The target is an intein N-terminal splicing region from the FCB group, with this sequence: MKKTLTLLILFIYTFSFAQDVKEEDQKVQTKMEQFVSQTGVIIKFTDTKLSNLKAGYIVAETRIRKLNSGDDVKYFYQIEKPGKYGSSTASVEYSDLLEVIKAFNSLKSEVDSDVSNNPDYLENKFITEDGFQLGYYVSKGKVKWYIKLEKYGSDKTLFIKDLESIDSSFAEAKSKIEELKG

The starting design is a 68-residue minibinder: LTPQEAENQDTLRQIAEQMEYYQIQIRRIIKYELPSGSLDAPILLRNNIKSLVIVKEEAVDLVEKILQ

Folding the sequences together gives this model.
């Protein structure tokens, strides 16, 4: 085991170096990145600040970002996590936000049973096409809720102590987008 | 304890829980994801290790602040 783990760590280091050289190939292009990648057109960004999201000791800023390009309009709920080496932001498109809210309700309905079953380890999560994740894990009879801002990258996780904070942030975002849509 | 001391202790406890989470993810990736041939496993392993390092650094920073 020790020799196998050492070989895997060395392999991971070597593989990670090769992946760093090809970093562009590993990144998932999000819906917002696809929208802003257009050339030859004017793209307007309009931000509307929302209430902050408190995730334990971390305070994340949230906003709605409206993107316009001609007649094409998209609305994104953004969560910005501060970090030691810079901030990380997820941008959740309106239709994905609706699915995340539905998933959150389903996850909340399942968590008590999952804890009561006392598994050695359980993880239950919803993942958007862009890689935004909402879920919980159960270990040692305890549940921990989290939001992961993107599929790849480090220091991208908000650990949630108060689910009311998530409920409030998602509801505010949905309501504001719908108000802005008219 | 003062309110600041209580807050610092709670923050350190939260940091310790986050470190445990990343350690669990690292062990599970090594045990299950790498042997399954998942193409994402090496990338996710690297990212969880980096996250663990960052969270450890946050703990050290807070302890150094308390020791002032």
């Amino acid at each position: 085991m020790k020799k196998t783990l050492t070989l895997l760590i060395l392999f991971i280091y070597t593989f990670s170096f090769a992946q760093d050289v090809k970093e562009e190939d590993q990144k998932v292009q999000t819906k917002m990145e696809q929208f802003v990648s257009q050339t030859g057109v004017i793209i307007k960004f309009t931000d509307t600040k929302l209430s902050n999201l408190k995730a334990g000791y971390i305070v994340a800023e949230t906003r709605i970002r409206k993107l316009n390009s001609g007649d094409d309009v998209k609305y994104f709920y953004q969560i910005e996590k501060p970090g030691k080496y810079g901030s990380s932001t997820a941008s959740v498109e309106y239709s994905d936000l609706l699915e995340v809210i539905k998933a959150f309700n389903s996850l909340k309905s399942e968590v008590d049973s999952d804890v009561s079953n006392n598994p050695d380890y359980l993880e239950n999560k919803f993942i958007t096409e862009d890689g935004f994740q909402l879920g919980y894990y159960v270990s040692k009879g305890k549940v921990k809720w989290y939001i992961k801002l993107e599929k790849y990258g480090s220091d991208k996780t908000l650990f949630i102590k108060d689910l009311e904070s998530i409920d409030s942030s998602f509801a505010e975002a949905k309501s504001k987008i719908e108000e802005l849509k008219g | 304890l003062t309110p600041q001391e209580a807050e610092n202790q709670d923050t350190l406890r939260q940091i310790a829980e986050q470190m445990e989470y990343y350690q669990i993810q690292i062990r599970r990736i090594i045990k299950y994801e790498l042997p399954s041939g998942s193409l994402d496993a090496p990338i996710l392993l690297r990212n969880n290790i980096k996250s663990l390092v960052i969270v450890k650094e946050e703990a050290v920073d807070l302890v150094e602040k308390i020791l002032q």

The site combines a patch of target strands, carrying Tyr137, Lys144 and Phe159, with loops rich in tyrosine and lysine. Binder helix 1 runs from target Tyr57 across the strands to target Tyr121. Helix 2 follows the target loop from Lys151 to Asp155 and reaches target Lys84 and Tyr85. All structures and effects on binding described here are computed, not measured. Each candidate is made from and compared with the reference, the best design so far, which is initially the starting design.

Introduced into this binder, R13E+Q25Y is predicted to be a neutral change for binding. Binder position 13 has no lasting target contact with either charge. Binder Gln25 gives up its hydrogen bond to target Tyr121, and the new tyrosine only grazes target Tyr121, Glu123 and Lys125. The starting design remains the reference.

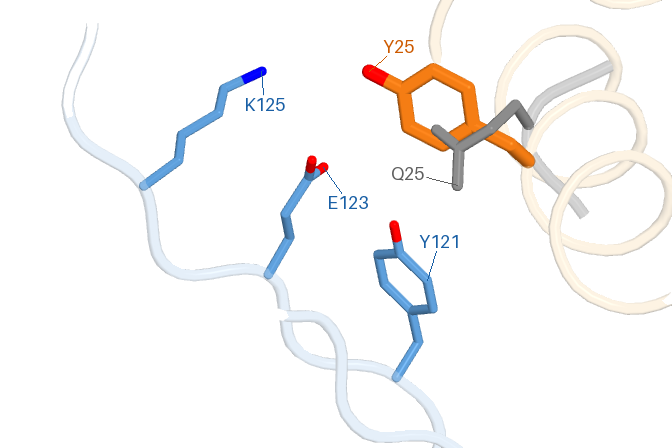
Q25Y is shown with the old side chain in gray, the new one in orange, and target Tyr121, Glu123 and Lys125 in blue. Throughout, dashed lines are the polar contacts of just the one model drawn; only those that persist from model to model count as bonds in the text.

With E20W in place, predicted binding falls. Binder Glu20 forms a salt bridge with target Lys140, whereas tryptophan rests against target Tyr137, Ser139 and Lys140. A bulky ring may be a poor match for this largely polar edge of the site, and the mutation is dropped.

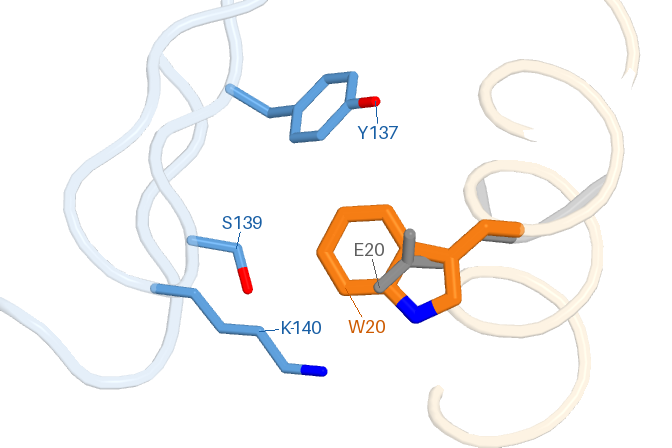
E20W is shown with target Tyr137, Ser139 and Lys140.

The Y21K+N47E candidate is assessed next, and its modelled binding is far weaker than that of the reference. In the reference, binder Tyr21 lies against target Tyr137 and Phe159, and binder Asn47 against target Gly153. The candidate cannot be placed reliably on the target and is set aside. Burying new charges could be costly at either spot, but their effects cannot be separated.

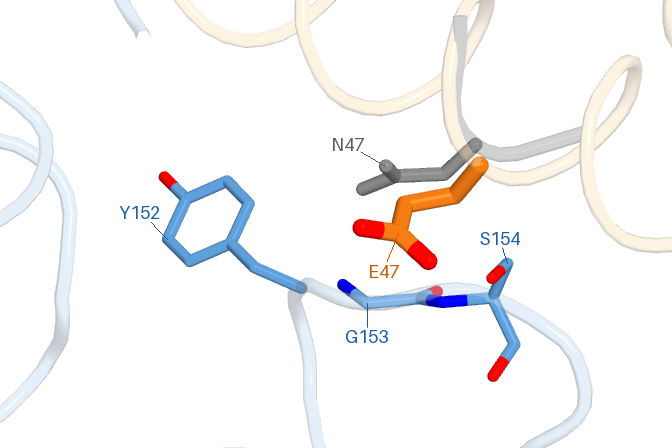
N47E is shown with target Tyr152, Gly153 and Ser154, with the candidate laid onto the reference pose.

The model suggests that D61E leaves affinity for the target about where it was. Aspartate and glutamate both form a salt bridge with target Lys84, whose flexible side chain probably accommodates the extra methylene. The reference keeps Asp61.

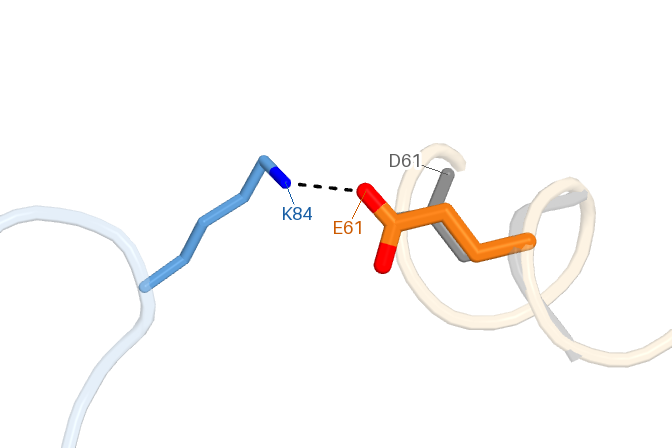
D61E is shown with target Lys84, with the old binder laid onto the new pose.

As far as predicted binding goes, I43M is neutral. Methionine leans on target Tyr152 as isoleucine does, although the binder's pose shifts. Either hydrophobic side chain seems adequate against this ring, and the reference keeps Ile43.

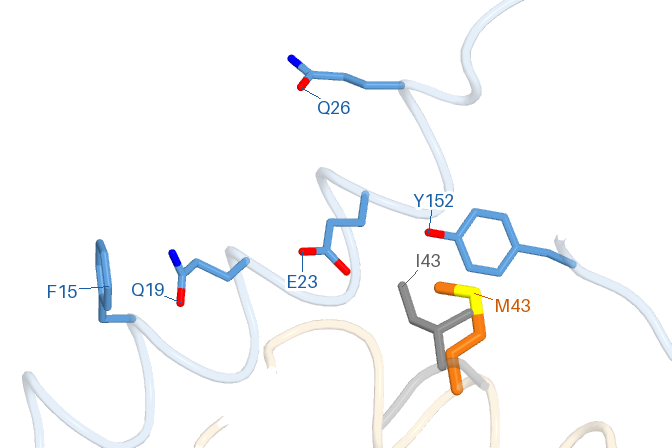
I43M is shown with target Phe15, Gln19, Glu23, Gln26 and Tyr152.

For Q18N+V55L, the computed consequence is that binding improves. Binder Asn18 keeps the contact that glutamine makes with target Phe159, using a shorter side chain. Binder Val55 has no persistent partner, while the longer leucine just reaches target Tyr57. A better fit at either position could account for the gain, so neither earns sole credit. This candidate becomes the reference.

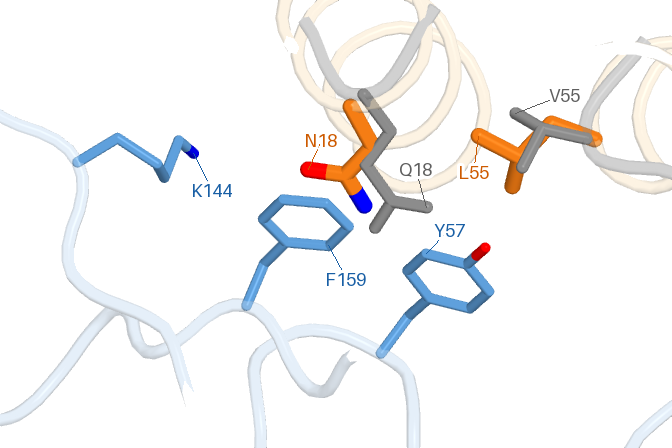
Q18N+V55L is shown with target Tyr57, Lys144 and Phe159.

Introduced into the new reference, N18E+I24L is a predicted setback for binding. Binder Glu18 still meets target Phe159, binder Leu24 adds target Tyr137 to the existing Tyr121 contact, and binder Gln14 gains a hydrogen bond to the backbone of target Ala55. The cost of holding a carboxylate against an aromatic face may outweigh these additions, though the pair leaves the cause open. Neither mutation is kept.

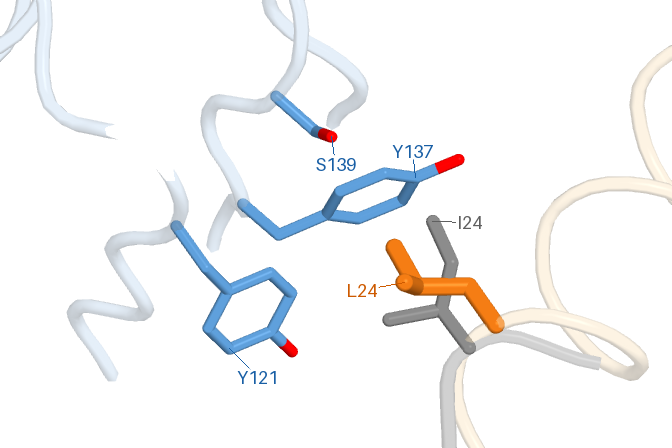
I24L is shown with target Tyr121, Tyr137 and Ser139.

With E17Y+S51K in place, computed binding falls sharply. In the reference, binder Glu17 forms salt bridges with target Lys144 and Lys161, and binder Ser51 hydrogen-bonds to the backbone of target Asp155. The candidate has no dependable bound arrangement and is discarded. Lost charge pairing, crowding of the target loop by lysine, or both may be responsible.

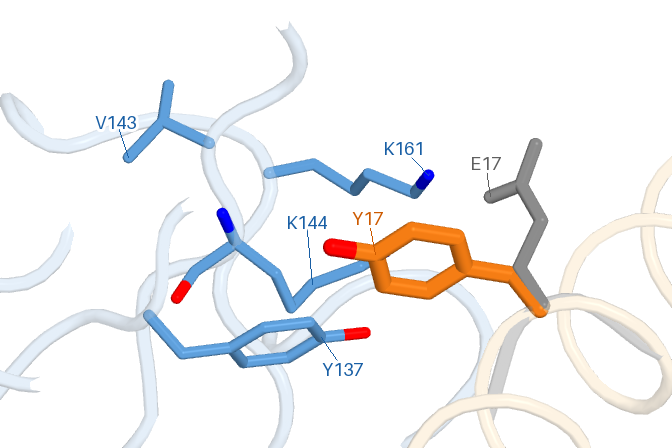
E17Y is shown with target Tyr137, Val143, Lys144 and Lys161, with the candidate laid onto the reference pose.

The Y21M candidate has modelled binding on par with that of the reference. Methionine preserves the tyrosine's packing against target Tyr137 and Phe159 and also reaches target Lys144, so a ring appears dispensable here. Elsewhere, binder Gln25 picks up target Tyr137, and binder Glu58 trades its hydrogen bond to target Tyr57 for packing and a backbone hydrogen bond at target Lys84. The reference is unchanged.

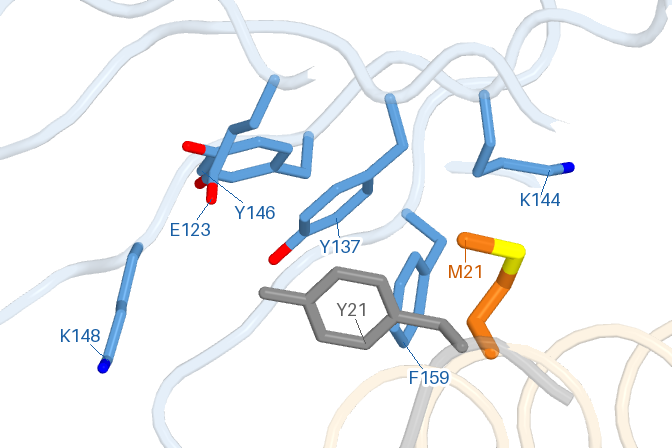
Y21M is shown with target Glu123, Tyr137, Lys144, Tyr146, Lys148 and Phe159.

The model suggests that Q25W leaves affinity much as before. The glutamine's hydrogen bond to target Tyr121 gives way to broad packing against target Tyr146, Lys148, Thr157 and Phe159. Binder Tyr21 and Ile24 gain contacts with target Lys144 and Tyr137, respectively, while binder Glu58 loses its bond to target Tyr57. Gains and losses may cancel, and the reference keeps Gln25.

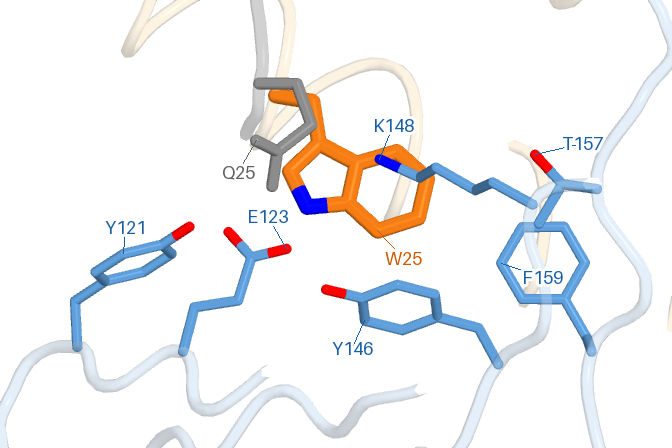
Q25W is shown with target Tyr121, Glu123, Tyr146, Lys148, Thr157 and Phe159.

As far as binding the target goes, S51Q is expected to be detrimental. Glutamine retains the serine's hydrogen bond to the backbone of target Asp155 and also presses against that residue. Binder Asn18 and Tyr21 even gain hydrogen bonds to target Lys144 and Lys148, respectively. These contacts do not explain the loss, though the loop may sit more comfortably against a small side chain. Binder Ser51 stays.

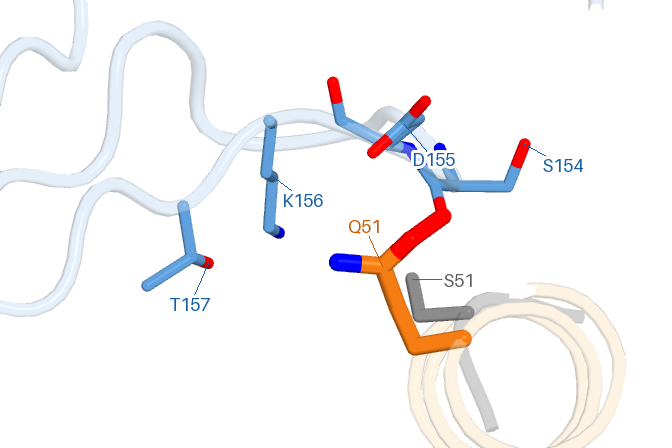
S51Q is shown with target Ser154, Asp155, Lys156 and Thr157.

For Y21E, the prediction is that binding holds. Glutamate keeps the contact with target Phe159 and exchanges target Tyr137 for Lys144, which loses its salt bridge to binder Glu17. Binder Gln25 and Glu58 rearrange as they do with Y21M. The nearby target lysine may make an acid tolerable here, but the mutation is not carried forward.

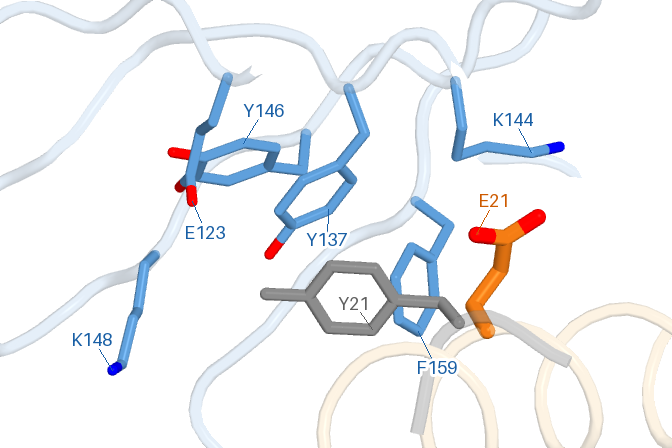
Y21E is shown with target Glu123, Tyr137, Lys144, Tyr146, Lys148 and Phe159.

Introduced on its own, N18E is a setback for predicted binding. The contact with target Phe159 persists, and binder Gln14 again bonds to the backbone of target Ala55. This mutation is thus enough to cause a loss without I24L. The likely reason is that a longer, charged side chain suits the phenyl ring less well than a compact neutral amide. The reference keeps Asn18.

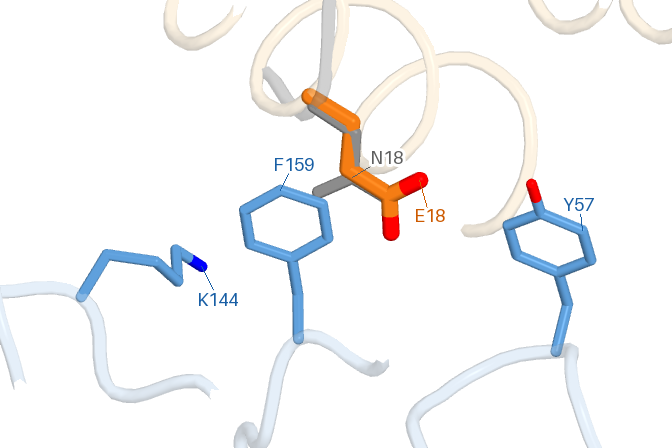
N18E is shown with target Tyr57, Lys144 and Phe159.

With I24R+D40N in place, modelled binding drops steeply. In the reference, binder Ile24 sits against target Tyr121, while binder Asp40 forms a salt bridge with target Lys151 and both touches and hydrogen-bonds to target Tyr152. No trustworthy pose emerges for the candidate, which is dropped. Adding charge to a hydrophobic contact and removing it from a salt bridge are both plausible causes.

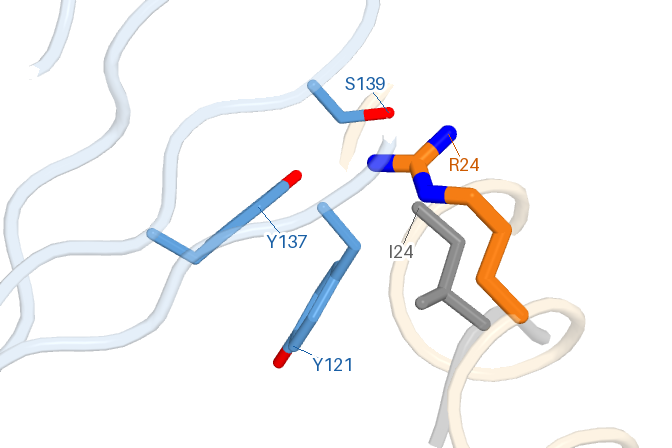
I24R is shown with target Tyr121, Tyr137 and Ser139, with the candidate laid onto the reference pose.

The I15M candidate has computed binding stronger than that of the reference. Both side chains lie against target Tyr57, but the longer, unbranched methionine may adapt better to the ring. Binder Glu58 also moves from target Tyr57 to Lys84, a switch already seen in neutral candidates and so unlikely to explain the gain alone. This candidate becomes the reference.

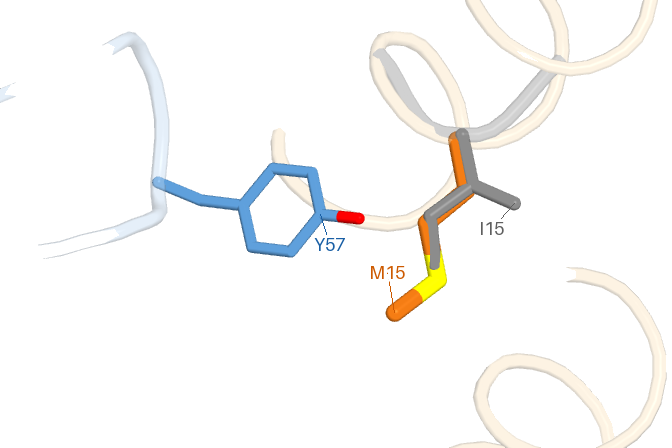
I15M is shown with target Tyr57.

The model suggests that M15Q leaves affinity essentially unchanged. Glutamine meets target Tyr57 as methionine does, which implies that reach and flexibility matter more here than hydrophobicity. The reference keeps Met15.

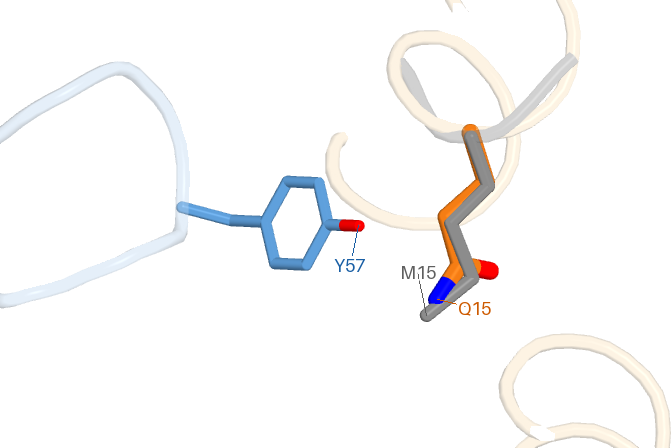
M15Q is shown with target Tyr57.

In terms of predicted binding, Q14W is neutral. Binder Gln14 contacts target Gly56, Tyr57 and Lys161 and hydrogen-bonds to the backbone of that tyrosine. Tryptophan loses the bond but extends the packing to target Phe159 and Ile160, while binder Glu58 returns from target Lys84 to Tyr57. The extra surface may simply offset the lost bond, and the mutation is not retained.

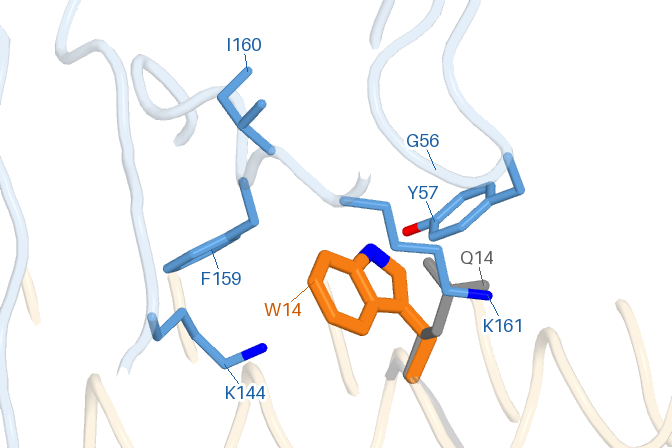
Q14W is shown with target Gly56, Tyr57, Lys144, Phe159, Ile160 and Lys161, with the old binder laid onto the new pose.

For E20N, the computed result is that binding holds. Binder Glu20 only brushes target Lys140 in this reference, and asparagine has no stable contact, so there seems little to lose by removing the charge. The reference stands.

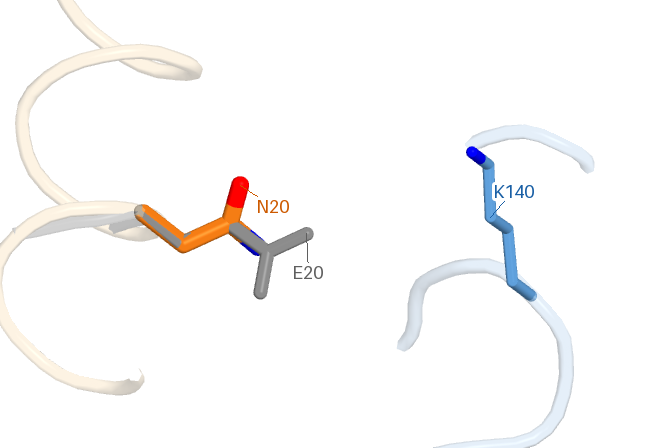
E20N is shown with target Lys140.

The best design overall carries I15M+Q18N+V55L and is predicted to bind far better than the starting design, with a confidently modelled interface. Its sequence is: LTPQEAENQDTLRQMAENMEYYQIQIRRIIKYELPSGSLDAPILLRNNIKSLVILKEEAVDLVEKILQ

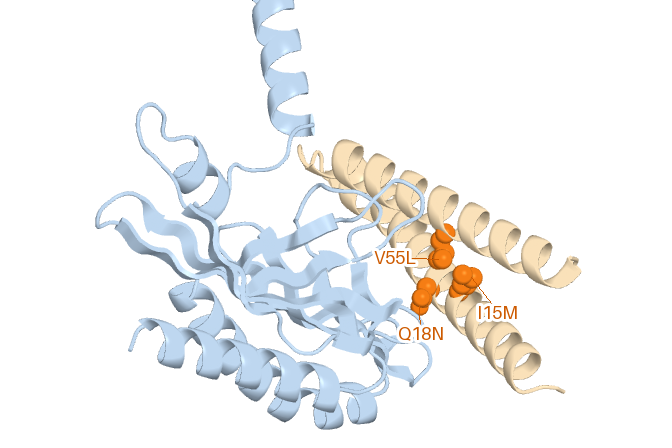
The whole final complex is shown with the target in pale blue, the binder in pale orange, and the side chains changed by I15M+Q18N+V55L as orange spheres.

The predictions favor a binder whose first helix covers target Tyr57, Phe159, Tyr137 and Tyr121. Binder position 15 does best with a flexible, unbranched side chain, either methionine or glutamine. Position 18 favors a neutral amide, with asparagine supported in combination with leucine at 55. Binder position 21 accepts tyrosine, methionine or glutamate, and large aromatics at 14 or 25 bring no predicted advantage.

On the second helix, the favored design has a hydrophobic side chain at 43 against target Tyr152, a small serine at 51 for the backbone of target Asp155, and an acid at 61 for target Lys84. Binder Glu17, Ile24, Asp40 and Asn47 are prudent to keep, although the large predicted losses involving them all come from paired mutations. The predictions argue against glutamate at binder position 18, tryptophan at 20 and glutamine at 51, each of which adds contacts yet lowers expected binding.